User: My target is a DinB-like domain-containing protein from Candidatus Thorarchaeota: MFEVMTAALKNSINGQHIHVDPIAALQNLTYEMASEIPGNGEHSCWHILYHIVFWQDLMLEALRGKEDVSWPKNNEPSWPNELPQDNKKWDELVQRFKLGIEEAYQSTENIESLEDLPSWPKVPVFRALMVLGQHNAYHIGEIVATRQALGFWPPSPDHKTF

The starting design is a 90-residue minibinder: SEEEFLERLLEALASGEVSMYELATDPELWHNFMRGLLRALRNGNNPFGFDLDAMGLDDAEIDRLIEKYDADDDDEDDARNDQPFSMMFQ

Computed backbone of the complex, before any changes:
Amino acid sequence: MFEVMTAALKNSINGQHIHVDPIAALQNLTYEMASEIPGNGEHSCWHILYHIVFWQDLMLEALRGKEDVSWPKNNEPSWPNELPQDNKKWDELVQRFKLGIEEAYQSTENIESLEDLPSWPKVPVFRALMVLGQHNAYHIGEIVATRQALGFWPPSPDHKTF
Amino acid sequence: SEEEFLERLLEALASGEVSMYELATDPELWHNFMRGLLRALRNGNNPFGFDLDAMGLDDAEIDRLIEKYDADDDDEDDARNDQPFSMMFQ
């Protein structure tokens, strides 16, 4: 039972057997492509990934046991007003995302408490990992749809889904 | 009972009637899930295979957690304090 539940958490984080691999969903995006907003949309891939990483970083702080995570009062800080000016800015965001996924994935293997996280009332590690996985999957779906709308999908000629 | 609720919830998750998103973000589902899980652990049922020794979860510690979650049951408005969940998804 625990191994099945841990596998479900891992799969929600890396998309294995369920969704597109979140890393693969970002393949071959340049900062110019990541800045494009589809016709009737409000958000580019940059906006969506920034939003993912904003919340992922806060959840990872909480998962590490930080006692004073600065939870925002609303979602406005999670949506950027600026676009990336070069690939370095874009690649830095992608790298933060990748490292955060790896950290979250490793956390699924060491669930050692049922206590609430110090800075996240009502939320023990197990629940936080569920939220992180579901949040990332939701918004990676938006990235896939955005790429499709812009003609940037699939991300490579040999991309496979399931 | 709380353990019967846990059993039905696990079946609903397996069938897709309840999603992991709903479990993780719905305060009432999470609360009742934890009440059922802790009672199962207290009765020697470990459906998720937690390493109770590594977690420091002897009977006394499980009883403390049960008491904590039962006390939260008296404050139904805890679920109405906005968790960051709604901000995260839009």

How does it sit?

Model: Every structure and effect here is computed, with no binding measurements behind it. Binder helices 2 and 3 cover the target's F126, R127, M130 and Q134, while helix 5 lies along an aromatic patch including target W55, W120 and H135. Binder loops meet the target's N-terminus and I111 to L114, and charged side chains pair with its E115, D116 and K122.

User: In the first round, does M20->E/W30->L/P84->G/F89->L help or hurt?

Model: It hurts predicted binding badly, leaving no reliable placement. In the baseline, M20 rests on target M130 and Q134, W30 spans P124, F126, R127 and M130, P84 meets W55, W71 and W120, and F89 lies against Q134, H135 and Y138. Each mutation shrinks or charges a nonpolar contact, so none can be singled out.

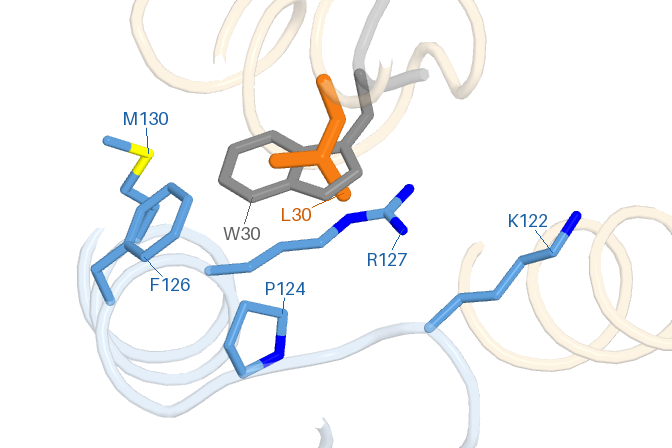
W30->L near target F126, R127 and M130, with the old side chain gray, the new one orange and target residues blue. Only one of the repeated predictions is pictured each time, with dashes for its possible hydrogen bonds; the discussion ignores those that don't recur across predictions.

User: True or false: D74->N binds less tightly than the baseline.

Model: False; predicted binding is roughly equal. Neither side chain holds a steady target contact from this loop, which may be why the charge is dispensable. Binder P84 slips off target W55 and W120 without evident cost.

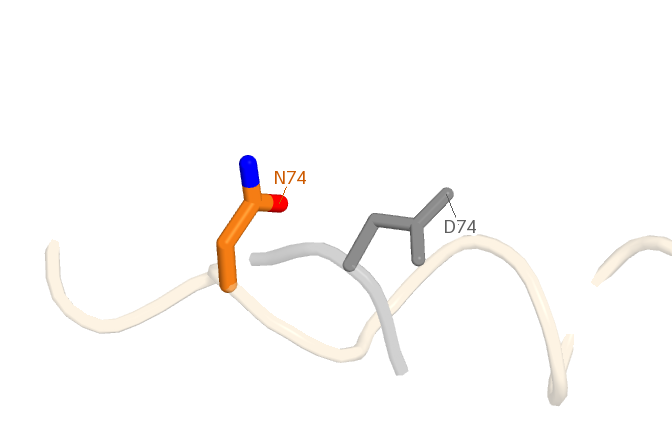
D74->N, with no target residue close enough to draw.

User: Is Y21->S/W30->Y/G49->N/K68->F expected to increase affinity?

Model: No; a large decrease is expected, and the binder's position becomes uncertain. The mutations remove Y21's ring from target Q134, shrink W30, add bulk near target F2 and eliminate K68's salt bridge to target D116. Any of these could contribute.

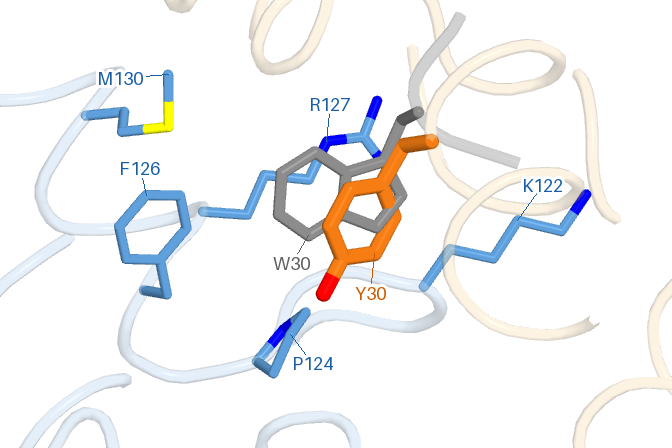
W30->Y near target P124, F126, R127 and M130.

User: Which binds more strongly, L23->I or the baseline?

Model: The baseline, by prediction. L23 in helix 2 rests against target M130, whereas isoleucine only grazes it, perhaps because it branches closer to the backbone. Binder M20 gains target L9, but D72 loses its salt bridge to target K122 and P84 leaves target W71.

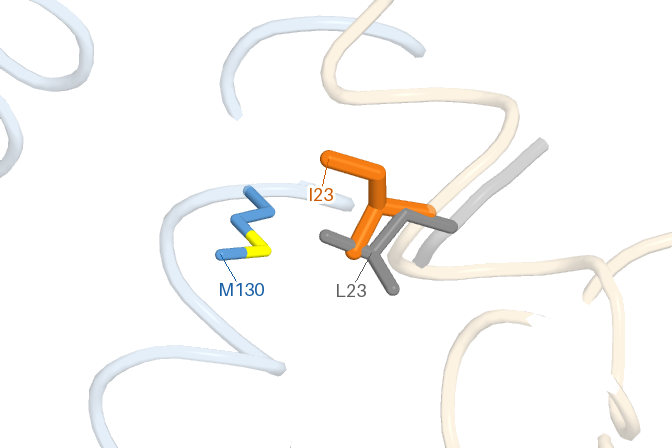
L23->I beside target M130.

User: Does Y21->N/W30->E/M55->W/Q83->Y help or hurt?

Model: It hurts greatly in the prediction, with no dependable arrangement emerging. Y21 and W30 give up their rings, while bulky aromatics replace M55, which lies along target I111 to S113, and Q83, which skims W120 to V123. Lost packing and crowding are both plausible.

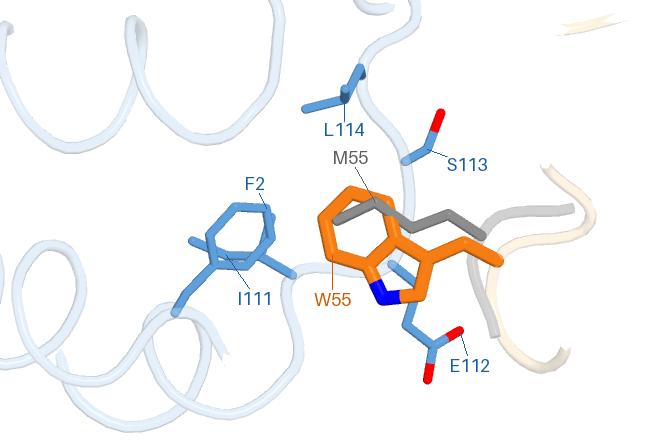
M55->W near target F2, I111, E112, S113 and L114.

User: True or false: W30->E alone binds less tightly than the baseline.

Model: True, far less tightly in the model, which cannot settle on a pose. This isolates the helix 3 tryptophan. Glutamate might seem a partner for target R127, but it probably cannot replace a broad ring covering P124, F126 and M130 too.

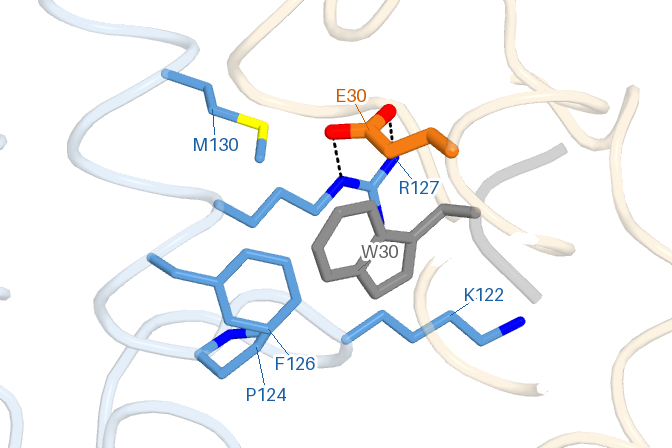
W30->E near target P124, F126, R127 and M130.

User: Should M20->F increase affinity?

Model: No; a decrease is expected. Phenylalanine keeps methionine's contacts with target M130 and Q134 and adds A8, while binder K68 gains a salt bridge to target E115. Those contacts don't explain the decline, though a rigid ring may fit less comfortably than a flexible chain.

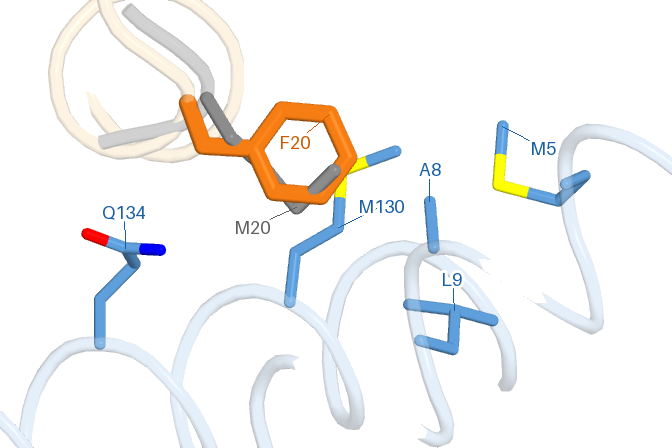
M20->F near target A8, M130 and Q134.

User: Rank W30->I against the baseline.

Model: The baseline is predicted to bind far more strongly, and the variant has no trustworthy placement. Hydrophobicity alone seems insufficient beside target F126 and M130. Every replacement tried for W30 accompanies the same collapse, suggesting that tryptophan's size and shape matter.

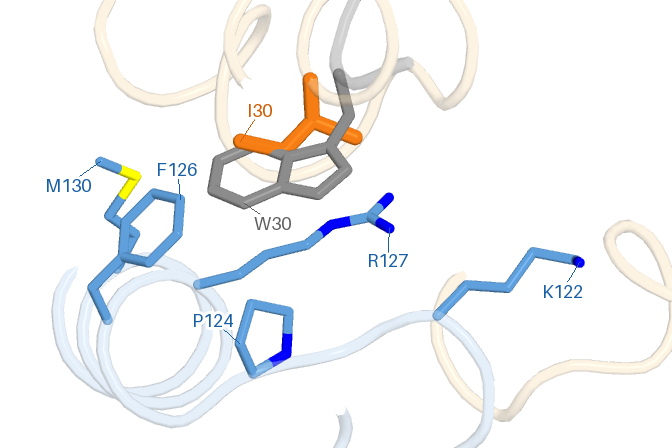
W30->I near target P124, F126, R127 and M130.

User: Does P47->F/R64->Y/M88->Y/F89->L help or hurt?

Model: It hurts predicted binding severely. M88 nestles among target W55, M59, W120, V131 and H135, its backbone hydrogen bonding to H51, H135 and H139; tyrosine retains only W55. L89 keeps only target H135, Y64 forfeits the salt bridge to target E115, and F47 loses proline's faint N-terminal contact. The helix 5 losses look most serious, but aren't tested separately.

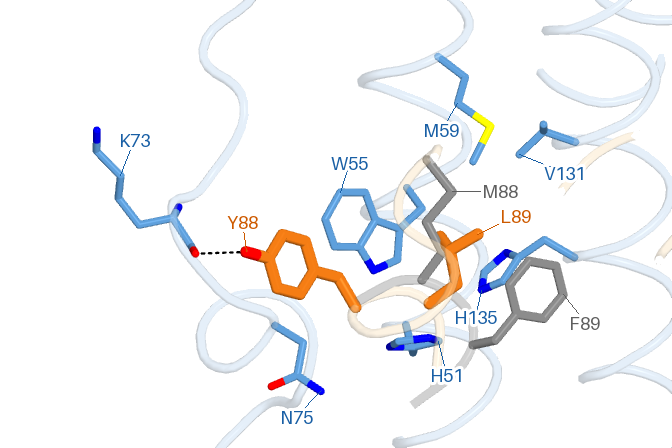
M88->Y/F89->L near target H51, W55, M59 and H135.

User: True or false: E7->A/P27->A/H31->L/D74->N binds less tightly than the baseline.

Model: False; it is predicted to bind more tightly and becomes the baseline. The contacts explain little: position 27 brushes target R127 before and after, the other three have no steady partner, and binder M55 gains target L114. Alanine and leucine favor helices and might steady helix 3, which carries W30. D74->N is neutral alone, and the others cannot be credited individually.

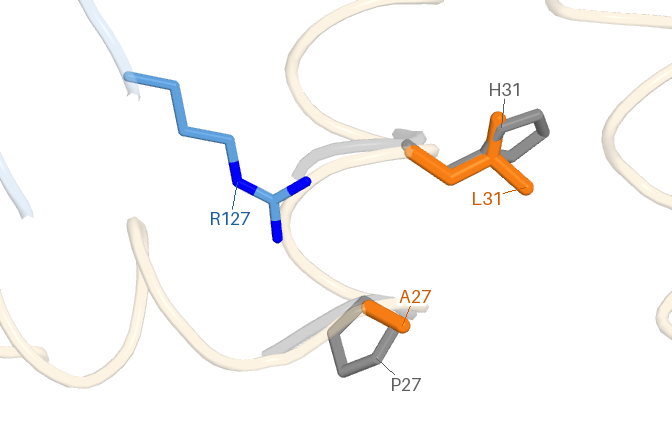
P27->A/H31->L near target R127.

User: Is E67->A expected to raise affinity?

Model: No; essentially no change is expected, so it isn't kept. Neither residue at this helix 4 position steadily engages the target. Binder P84 loses target W71 and W120, and M88 loses V131, without apparent penalty.

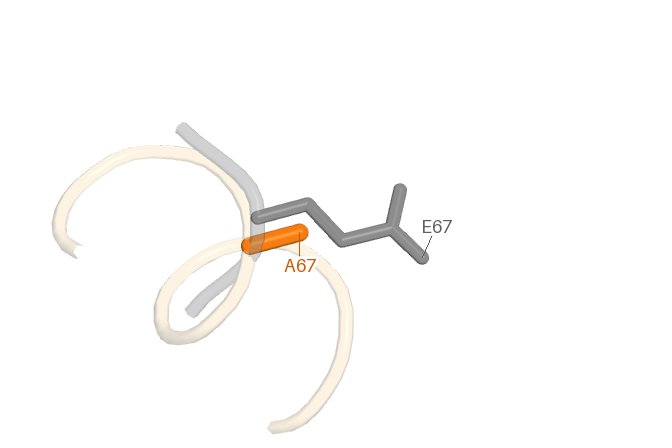
E67->A, with no target residue within drawing range.

User: Which ranks higher, P84->L or the baseline?

Model: The variant appears stronger in the prediction and is carried forward. Leucine keeps proline's contacts with target W55 and W71 but not W120. Binder N81 now hydrogen bonds to that tryptophan and D77 settles against target P121 and K122, although Q90 loses a hydrogen bond to target W79. Replacing proline may let helix 5 sit better while preserving a nonpolar contact.

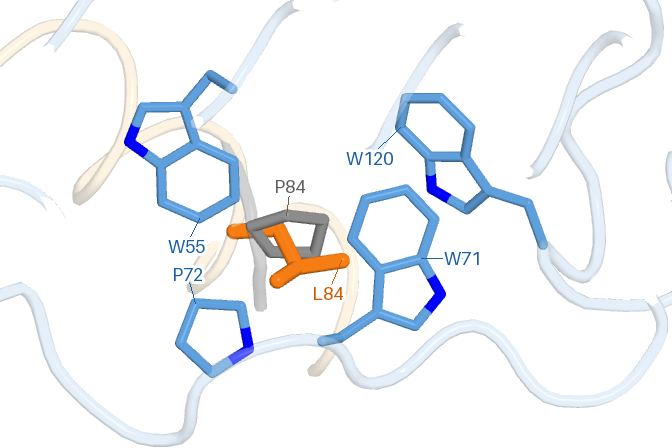
P84->L near target W55, W71 and W120.

User: Does S15->N/A27->G/D75->E/R80->H help or hurt?

Model: Neither, by prediction, so the baseline stands. E75 loses aspartate's salt bridge to target K122, while H80 leans on target W71, which arginine only skims. Position 15 stays uninvolved and 27 still brushes target R127. Binder G49 gains a backbone hydrogen bond with target F2, so gains and losses may cancel.

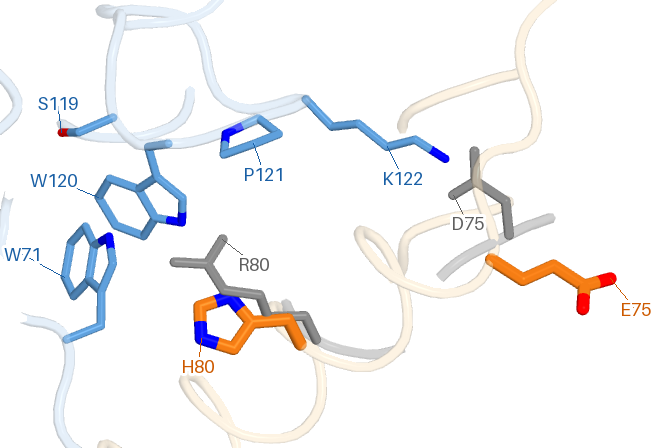
R80->H/D75->E near target W71, P121 and K122.

User: True or false: R80->K binds less tightly than the baseline.

Model: False; modelled binding is about equal, and R80 stays. Lysine keeps the charge but drops arginine's glancing contacts with target W71, S119 and P121, suggesting they contribute little.

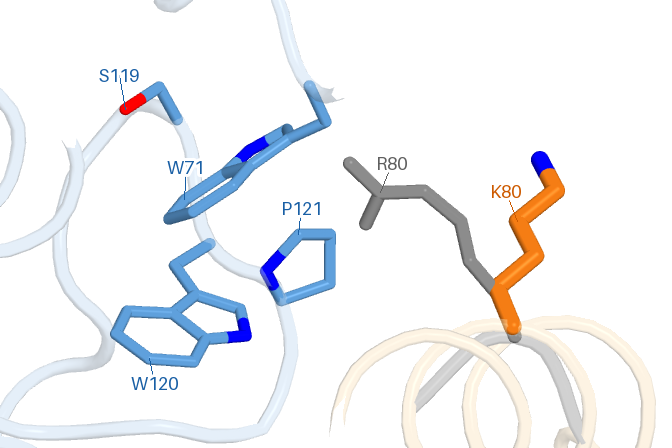
R80->K near target W71, S119 and P121.

User: Would A24->F/D26->N/E76->D/R80->F be expected to increase affinity?

Model: No; a decrease is expected. F24 keeps the backbone hydrogen bond to target R127 and adds packing with F126 and R127, and F80 reaches target W71. Positions 26 and 76 change little. However, binder M20 and Y21 stop packing against target Q134, and L23 leaves M130. The ring at 24 may displace its helix 2 neighbors, though it isn't isolated.

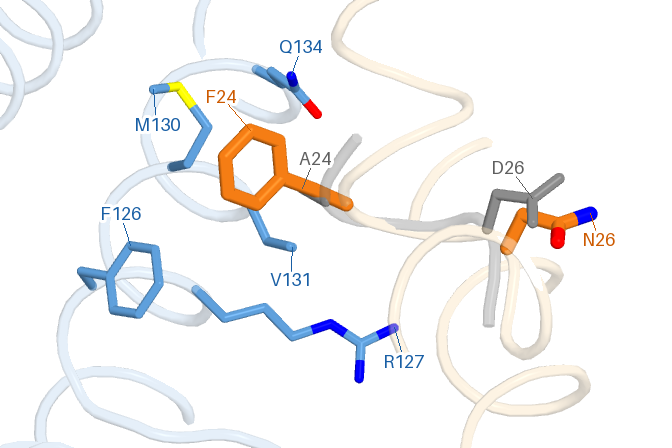
A24->F/D26->N near target F126, R127 and M130.

User: Rank M20->L/A24->D/N81->K/Q90->E against the baseline.

Model: The baseline is far stronger in the prediction. D24 adds a salt bridge to target R127, but K81 brings positive charge near that same arginine and loses asparagine's hydrogen bonds to target W120 and the P121 backbone. L20 trades target Q134 for L9, and E90 keeps its hydrogen bond to target N75. Repulsion and lost bonds plausibly outweigh the new pairing.

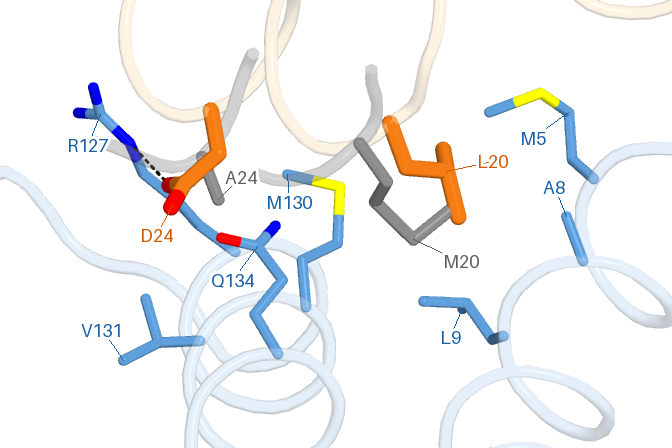
M20->L/A24->D near target L9, R127, M130 and Q134.

User: Does A24->W/L57->V/K68->R/L84->Y help or hurt?

Model: It hurts predicted binding. W24 spreads beyond alanine's footprint to target F126 and Q134, and R68 pairs with target E115 as well as D116. V57 and Y84 keep their predecessors' partners. Yet binder M20 and L23 both leave target M130, and M20 also loses Q134. As with A24->F, bulk may be disturbing helix 2, although other mutations again come along.

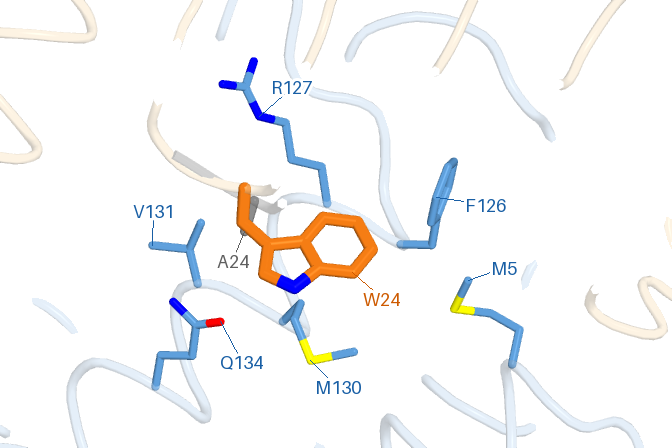
A24->W near target F126, R127, M130 and Q134.

User: True or false: D73->P binds less tightly than the baseline.

Model: False; computed binding is roughly equal, so it isn't adopted. This loop position hydrogen bonds to target K122 through its backbone, and proline preserves that, presumably making the side chain unimportant. Binder F48 gains target F126 without clear benefit.

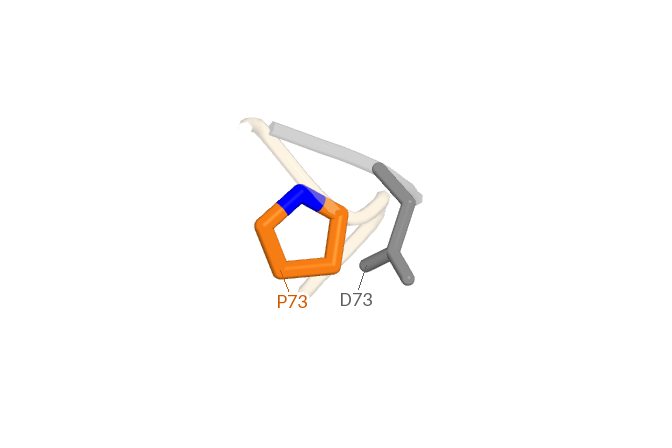
D73->P, with no target residue near enough to show.

User: Which design is best overall?

Model: The one carrying E7->A/P27->A/H31->L/D74->N/P84->L: SEEEFLARLLEALASGEVSMYELATDAELWLNFMRGLLRALRNGNNPFGFDLDAMGLDDAEIDRLIEKYDADDNDEDDARNDQLFSMMFQ

It is predicted to bind far better than the start, with a confidently modelled interface.

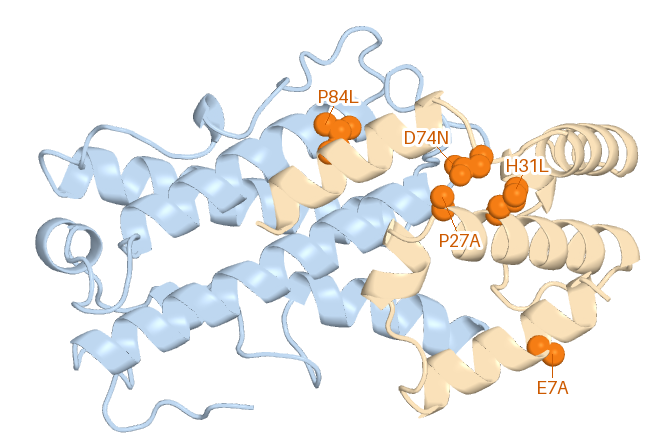
The final complex, with the target pale blue, the binder pale orange and side chains that differ from the start as orange spheres.

User: What does this target want from a binder?

Model: The predictions favor covering two largely nonpolar patches. Around target F126, R127 and M130, the clearest requirement is tryptophan at binder position 30. Beside it, they favor methionine at 20, leucine at 23 and, less certainly, a small residue at 24.

Around target W55, W71 and H135, they favor leucine over proline at binder position 84. M88's flexible chain and F89's ring also appear important, though that evidence comes from combined mutations. At the edges, the preferred design has R64 and K68 facing target E115 and D116, aspartates around target K122, and N81 hydrogen bonding to target W120. Helix-friendly residues early in helix 3 may help indirectly.

The predictions argue against replacing W30, putting isoleucine at 23 or phenylalanine at 20, and, more tentatively, adding bulk at 24 or positive charge near target R127. Extra contacts alone are a poor guide, since several variants gain them and are still predicted to bind more weakly.